The target was an HPt domain-containing protein, with the sequence: MGKGILNFMNSLLAGKFAEAERSLERMEKKSKTPEERRVIHALRGLLNAYQLDDRDSLIYRIFMDADPQENAREVLKALELHLKQLDKGSDGYFEAWSFILKNIKSLPIPHRLRAENQEEAS

The starting binder was a nanobody (VHH), numbered here sequentially along its chain: QVQLAETGGGLVQPGGARTLSCAASESISRLLVIGWYRQAPGKPRELVAEIFDGGFISYGDSLKGRFTISRDNAANTVNLQMNNLAPEDTALYYCNALPILSRDRGNYWGQGTQVTVSS

The two are predicted to dock like this:
């Protein structure tokens, strides 16, 4: 599940939506537990938000305005506190986000933001 | 700092319906998760329903099929449609939100709105 998540994210952030969709479908077919299906729901939400260019979504907000690693650490702390305040059990949706955020430095900057930075610099 | 305001509570007859609304001071598109919880006297707080960034919805186990959560981006509200209410649904209903970038504060709670189903 973890390596599949990174493959999906690399394709998505490169703007290769067909490849990202196929990667997600492969993971979905292999999912067996309700928690694994919640992971799939998180990734499908990311795909939808990025395809729609939702600049308020988590994936854009992490890479905008500040250091992505620092933003990722802030969100991880907030997720941990949220889970503690509500329930001490695991949640596949939040675990998917936690995994992505912990690996943020290994992921590319979203392709649309790279294009915008290049235009601004030129 | 997110401020949440719940409306729509009140007295309801058994079998009745009611819609609760949660208005947020920040765009609901900037929230990682927003949802409804409830607490009856002497009982622990429990999840009713929540909407995640990207549109995924999760319901509490005992509430499936009677309650529907939705968001209204134009009104900037998150609504809870409650149907076929029974006395055991009597509780204080709270809105809860986790902003995407909350600076170590975690989530935010509204003050709650009381729903009372007559016995």
């Amino acid at each position: 599940m973890g390596k599949g998540i990174l493959n999906f994210m690399n394709s998505l952030l490169a703007g290769k939506f067909a490849e990202a969709e196929r990667s997600l479908e492969r993971m979905e077919k292999k999912s067996k537990t309700p928690e694994e299906r919640r992971v799939i729901h998180a990734l499908r939400g990311l795909l939808n938000a990025y395809q729609l260019d939702d600049r308020d979504s988590l994936i854009y907000r992490i890479f905008m305005d500040a250091d992505p690693q620092e933003n990722a650490r802030e969100v991880l702390k907030a997720l941990e506190l949220h889970l503690k305040q509500l329930d001490k059990g695991s949640d596949g949706y939040f675990e998917a986000w936690s995994f992505i955020l912990k690996n943020i430095k290994s992921l590319p900057i979203p392709h649309r933001l790279r294009a915008e930075n290049q235009e601004e610099a030129s | 700092q997110v401020q949440l305001a719940e409306t729509g509570g009140g007295l309801v007859q058994p079998g009745g319906a009611r819609t609760l609304s949660c208005a947020a001071s920040e765009s609901i598109s900037r929230l990682l998760v927003i949802g409804w919880y409830r607490q009856a006297p002497g009982k622990p707080r429990e999840l009713v329903a929540e909407i995640f960034d990207g549109g995924f919805i999760s319901y509490g186990d005992s509430l499936k099929g009677r309650f529907t959560i939705s968001r209204d981006n134009a009104a900037n509200t998150v609504n809870l449609q409650m149907n076929n209410l029974a006395p055991e649904d009597t509780a204080l209903y709270y809105c809860n939100a986790l902003p995407i970038l909350s600076r170590d504060r975690g989530n935010y709670w509204g003050q709650g709105t009381q729903v009372t189903v007559s016995s």

Every structure and outcome below was a computational prediction, and nothing was measured in the laboratory.

## Variant 1: D53I + R103G

D53I in CDR2 and R103G in CDR3 together gave weaker predicted binding than the starting design, which remained the template for further changes. I53 kept the backbone hydrogen bond to target Y93 but lay against target L58 instead of S57. Position 103 only grazed target E74, before and after. Elsewhere, binder N107 lost its hydrogen bond to target Q85 and binder W109 left target L86, so the cost may have arisen away from the changed sites.

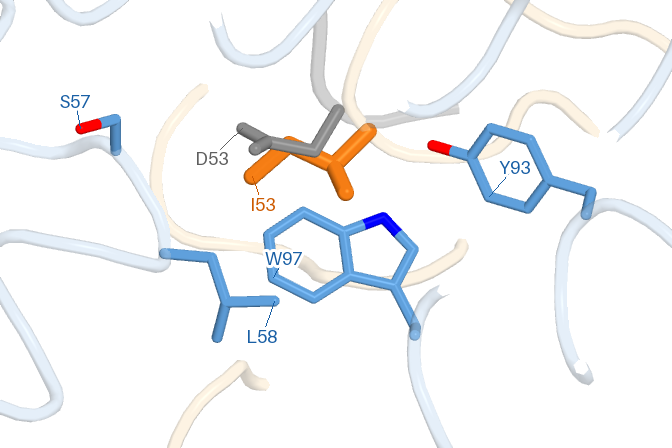
D53I is shown with the old side chain in gray, the new one in orange, and target S57, L58, Y93 and W97 in blue. The close-ups each come from a single predicted structure, whose polar contacts are dashed; the text goes by what most predictions agree on, which may be fewer bonds.

## Variant 2: D53Y + L98F + I100Y + L101Q

D53Y + L98F + I100Y + L101Q, spanning CDR2 and CDR3, scored below the template. Y53 reached target L46, A49 and W97, and Y100 hydrogen-bonded to target N71. However, F98 traded target H82 for L79, Q101 gave up the leucine's contact with target N71, and binder S29 parted from target D56. The larger rings added contacts, but apparently not enough to offset the losses.

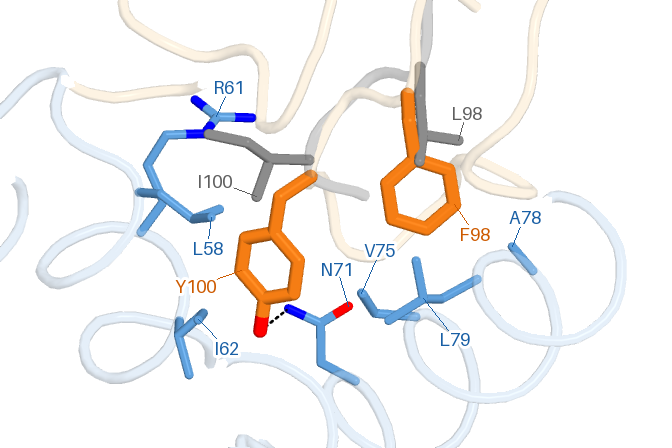
I100Y and L98F are shown with target L58, R61, N71, A78 and L79.

## Variant 3: L32M + N96D

The predicted effect of L32M in CDR1 with N96D in CDR3 was negative. L32 had rested on target L79, and the longer methionine also reached target L58, F94 and W97. Position 96 stayed at the margin, now with a negative charge. Binder R30 lost its salt bridge with target D56 and binder N107 its hydrogen bond to target H82, which may have outweighed the extra nonpolar contact.

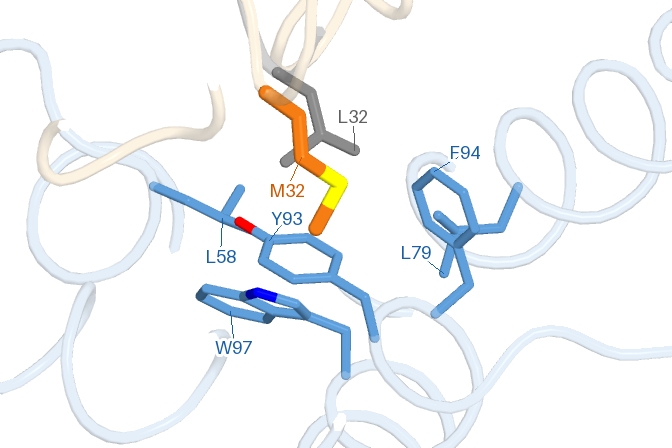
L32M is shown among target L58, L79, Y93, F94 and W97.

## Variant 4: D53Y + G54S + F56W + I100L

Predicted binding was far weaker with D53Y + G54S + F56W + I100L. In the template, binder D53 and F56 both met target Y93, G54 lay near target G45, and I100 rested on target S57, L58 and R61. The variant could not be placed reliably on the target. Enlarging three neighbouring CDR2 residues may have crowded the site, but no single change could be blamed.

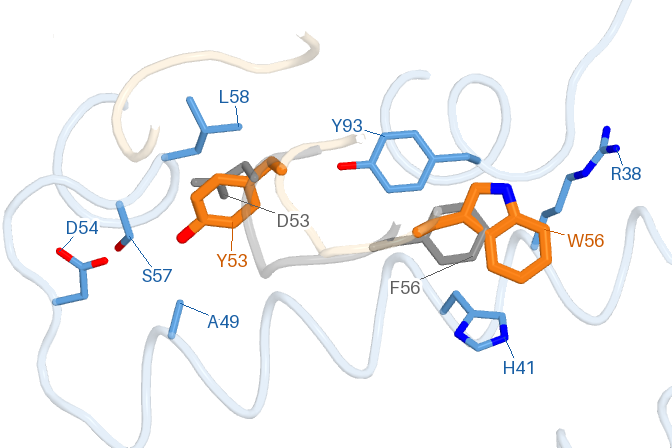
D53Y and F56W are shown with target R38, H41, S57, L58 and Y93.

## Variant 5: R30H

R30H, a single change in CDR1, was expected to hurt binding. Histidine still lay against target D56, but the arginine's salt bridge with that residue was gone. Histidine is shorter and mostly uncharged at neutral pH, so the lost charge pairing was the likely cause.

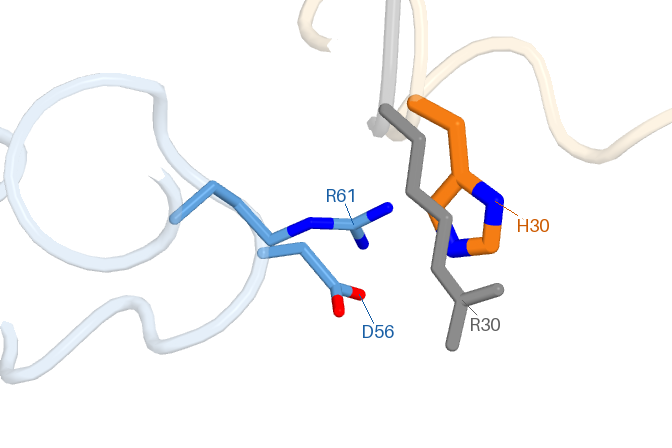
R30H is shown beside target D56 and R61.

## Variant 6: L98S

L98S in CDR3 was predicted to boost binding greatly, and this variant became the template. The leucine had lain on target A78 and H82, whereas serine had no steady partner. The binder shifted, bringing its E50 and F52 to target H82, through a hydrogen bond and packing respectively, and its D53 to target L58. Hydrogen bonds from binder D53 to target Y93 and from binder N107 to target H82 were lost. The benefit seemed to come from this repositioning, which a smaller side chain may have allowed.

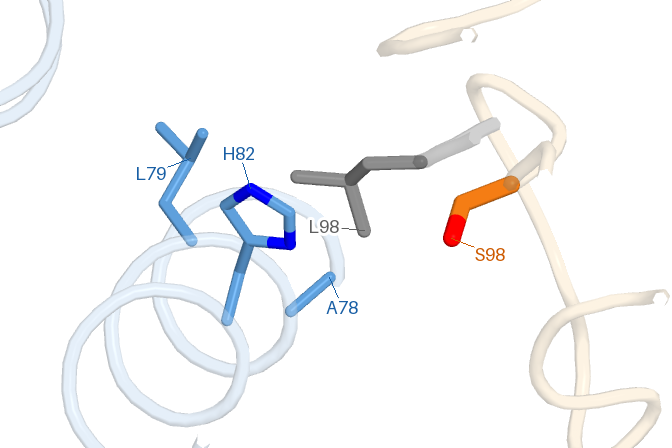
L98S is shown with target A78, L79 and H82.

## Variant 7: L32F

With L32F in CDR1, the design scored far below the new template. Phenylalanine kept the leucine's contact with target L79 and added target H82, so the contacts alone did not explain the drop. Possibly the ring competed with binder E50 and F52, which both met that histidine in the template.

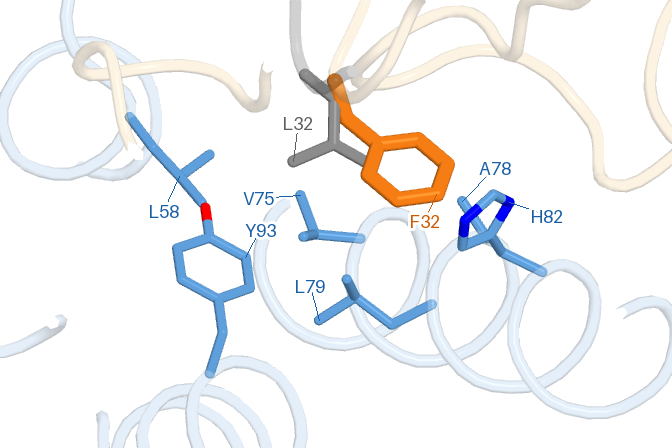
L32F is shown among target L58, A78, L79, H82 and Y93.

## Variant 8: D53M

D53M in CDR2 had a strongly negative predicted effect. The aspartate had sat against target S57 and L58 and hydrogen-bonded to the backbone of the latter. No dependable model of the complex emerged with methionine. A carboxylate readily accepts a hydrogen bond from a backbone amide, and a longer, nonpolar side chain probably could not fill that role.

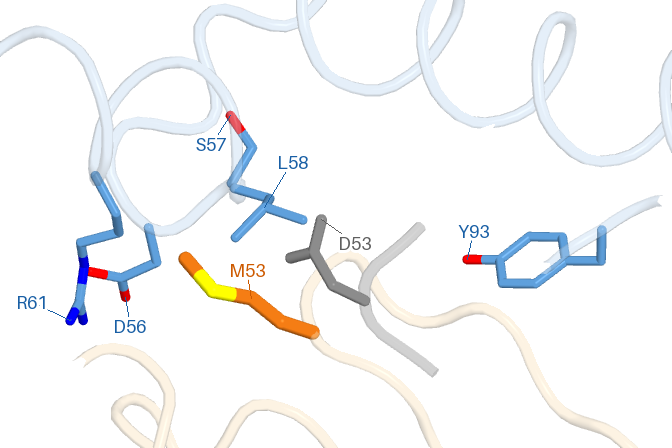
D53M is shown with target D56, S57, L58, R61 and Y93.

## Variant 9: L32S + R103N

L32S + R103N, in CDR1 and CDR3, was predicted to diminish binding sharply. S32 lost the leucine's hold on target L79 and only brushed target L58, while position 103 had no steady partner in either form. The binder moved, separating its R30 from target D56 and its Y37 from target L86. Loss of nonpolar bulk at position 32 was the more plausible cause, although it was not tested alone.

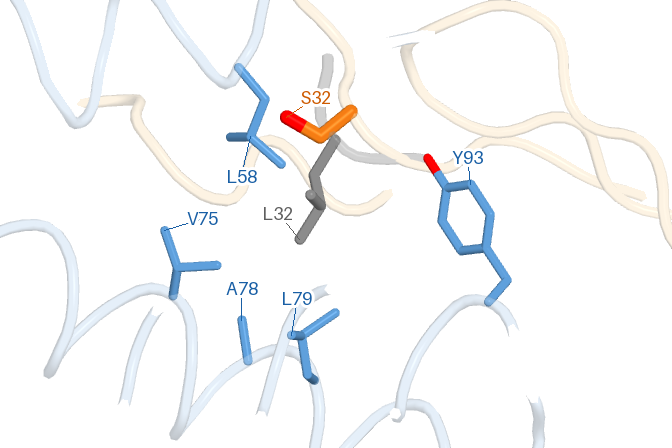
L32S is shown among target L58, V75, A78, L79 and Y93.

## Variant 10: L32F + D53R

Pairing L32F with D53R made predicted binding much weaker. In the template, L32 met target L79 and D53 bonded to the backbone of target L58, but the variant's placement was too uncertain to show what replaced these contacts. The result agreed with the separate changes at both positions on this template. Arginine also reversed the charge at position 53, though its share of the loss was unknown.

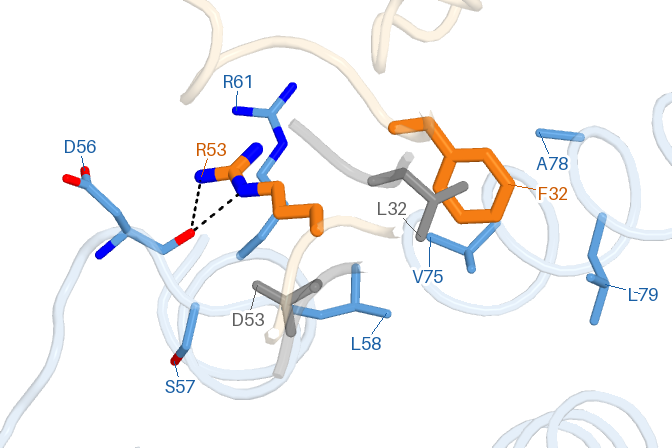
D53R and L32F are shown with target D56, S57, L58, R61 and L79.

## Variant 11: R30E

The CDR1 charge reversal R30E scored below the template. Glutamate stayed against target D56, turning a salt bridge into a meeting of two negative charges. The arginine had itself been close to the like charge of target R61, but relieving that apparently did not compensate. Together with R30H, this suggested a preference for a positive partner beside target D56.

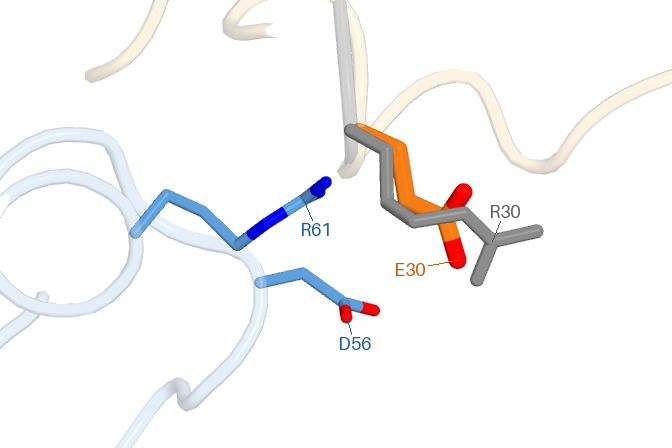
R30E is shown beside target D56 and R61.

## Variant 12: F52I

F52I in CDR2 was expected to hurt binding severely. The phenylalanine had packed against target H82 and Y93, and with isoleucine the binder found no well-defined position. Both side chains are hydrophobic, so the site probably depended on the reach and flat face of an aromatic ring.

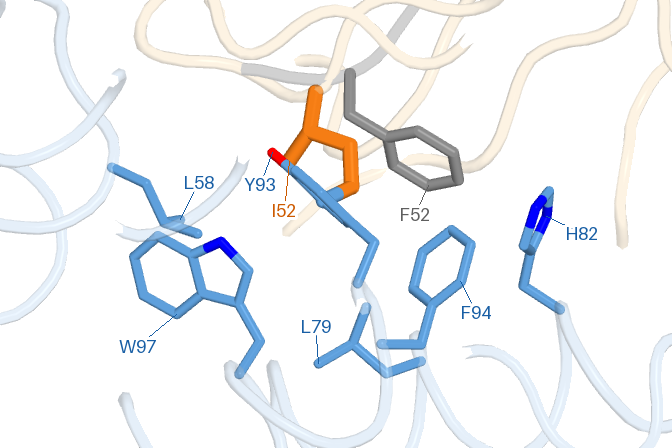
F52I is shown among target L79, H82, Y93, F94 and W97.

## Variant 13: G54Y

Predicted binding fell steeply with G54Y in CDR2. Glycine had made only glancing contact with G45 in a target helix, and the variant gave no trustworthy complex. Two glycines can approach closely, so there may have been no room for a tyrosine. The loop may also have needed glycine's unusual backbone freedom.

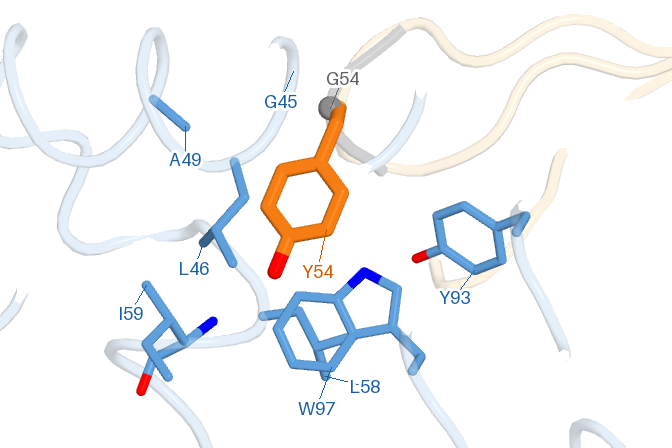
G54Y, laid onto the template's pose, is shown with target G45, L46, A49, Y93 and W97.

## Variant 14: L101R

The predicted effect of L101R in CDR3 was negative. Leucine had rested on target N71, whereas arginine made no lasting contact, despite the acidic target E74 nearby. Binder L32 gained a contact with target A78, but this apparently did not make up for the packing lost at position 101.

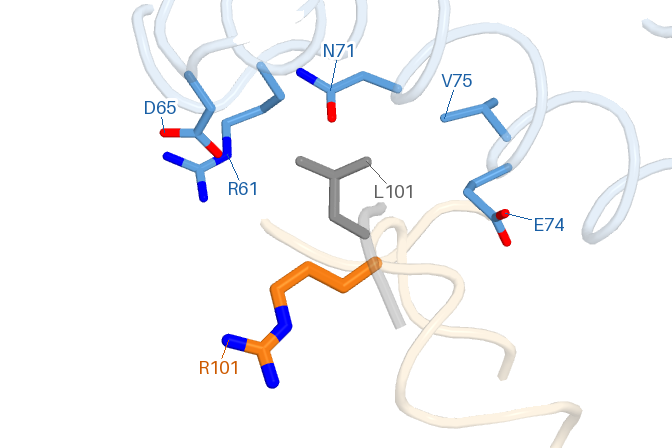
L101R is shown with target R61, D65, N71, E74 and V75.

## Variant 15: E50D + F56E + I100V + R103L

E50D + F56E + I100V + R103L, across CDR2 and CDR3, scored far below the template. Binder E50 had hydrogen-bonded to target H82, F56 had covered target R38, H41, A42, G92 and Y93, and I100 had met target L58 and R61. R103 had no regular partner. The new contacts could not be established. Replacing a broadly packed ring with a carboxylate was a plausible cause, as was shortening E50, but the changes were not separated.

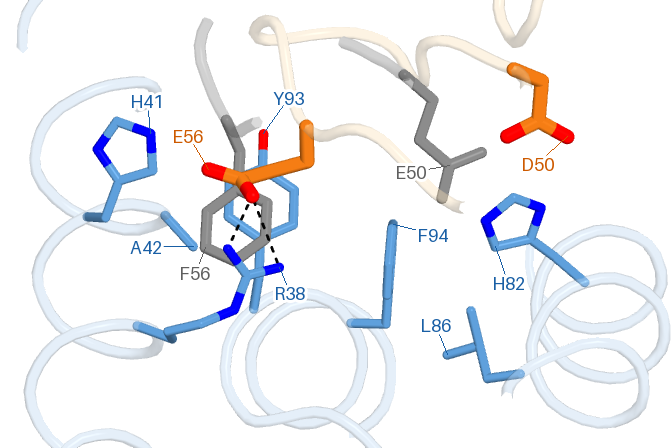
F56E and E50D are shown with target R38, H41, A42, H82 and Y93.

## Variant 16: S29T + S58F + I100L + S102T

S29T + S58F + I100L + S102T, involving all three CDRs, was predicted to diminish binding greatly. In the template, binder S29 hydrogen-bonded to target D56, and the backbone of S102 to target E74. Binder I100 lay on target L58 and R61, while S58 skirted target R38, K88 and D91. That charged rim may have suited phenylalanine poorly, but without a reliable model of the variant the cause remained open.

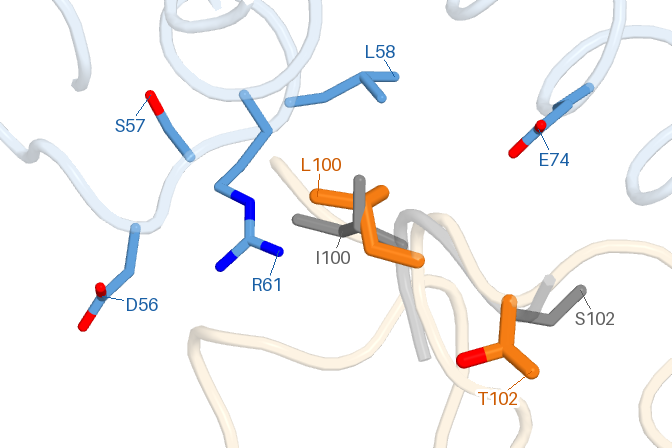
I100L and S102T are shown with target D56, S57, L58, R61 and E74.

## Variant 17: I100V + N107T

I100V + N107T in CDR3 was expected to help binding, and both changes joined L98S in the template. Where isoleucine had met target L58 and R61, the smaller valine lay on target V75 and made a backbone hydrogen bond to target R61. Position 107 still only grazed target Q85. Binder R30 gained packing and a backbone hydrogen bond with target R61, and binder L32 reached target A78. This suggested a closer fit of the loops, though neither change could be credited alone.

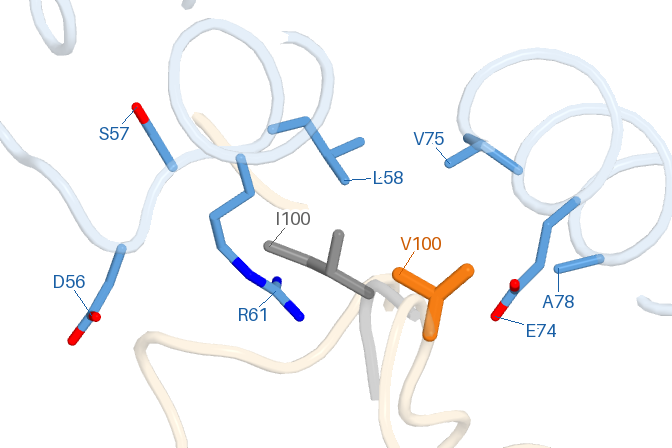
I100V is shown with target L58, R61, E74, V75 and A78.

## Variant 18: S29K + L32F + S98L + P99Y

Predicted binding was stronger with S29K + L32F + S98L + P99Y, and all four changes, in CDR1 and CDR3, were kept. K29 replaced the serine's hydrogen bond to target D56 with a salt bridge. Position 32, previously on target A78 and L79, now filled a nonpolar cluster of target L58, L79, Y93, F94 and W97. The restored L98 packed against target A78, L79 and H82, where serine had only brushed the histidine. Position 99 remained without a steady partner.

The binder shifted again. Its framework R45 hydrogen-bonded to the backbone of target L86 and its E50 paired with target R38, though near the like charge of target D91. Binder R30 released target D56 and lost its backbone bond to target R61. L32F alone had been strongly disfavored, and removing L98 strongly favored, so the value of these residues probably depended on their neighbours and on how the binder sat.

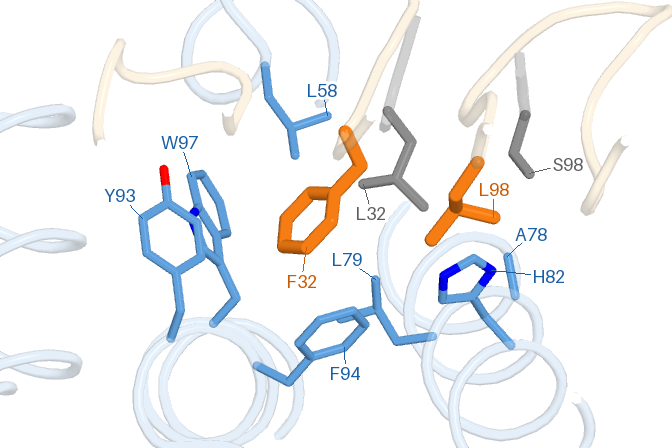
L32F and S98L are shown among target L58, A78, L79, H82, Y93, F94 and W97.

## What the predictions favored

Variant 18 was the best design overall, with a confidently modelled interface and far stronger predicted binding than the start. With position 98 back to leucine, it differed from the start by S29K + L32F + P99Y + I100V + N107T.

Its sequence was: QVQLAETGGGLVQPGGARTLSCAASESIKRLFVIGWYRQAPGKPRELVAEIFDGGFISYGDSLKGRFTISRDNAANTVNLQMNNLAPEDTALYYCNALYVLSRDRGTYWGQGTQVTVSS

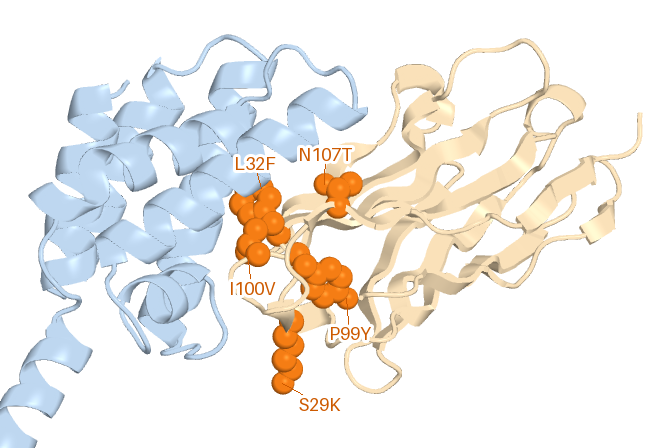
The final complex is shown with the target in pale blue, the binder in pale orange, and side chains that differ from the start as orange spheres.

The predictions favored a nonpolar, largely aromatic centre against the target's helices. Binder F32 occupied the cluster around target L79 and F94, while binder F52 and F56 both met target R38 and Y93. In CDR3, the aliphatic L98, V100 and L101 together covered a surface including target L58, I62, V75, A78 and H82. The binder's framework Y37 and W109 rested on target L86, though neither was varied.

Around that centre, the predictions favored matched polar groups, notably a positive side chain beside target D56, supplied first by binder R30 and finally by K29. Aspartate was preferred at binder position 53, where it ended up hydrogen-bonded to target Y93, and glycine at position 54. The final model also paired binder E50 with target R38 and K88, binder R105 with target E74, and binder T107 with target H82.

The predictions disfavored an acid facing target D56 and, on the binder, loss of the ring at 52, replacement of D53, bulk at 54 and arginine at 101. Added contacts did not by themselves improve predicted binding. Binder positions 32 and 98 were best judged together: phenylalanine at 32 was disfavored alongside S98, yet belonged to the best design when accompanied by L98, K29 and Y99.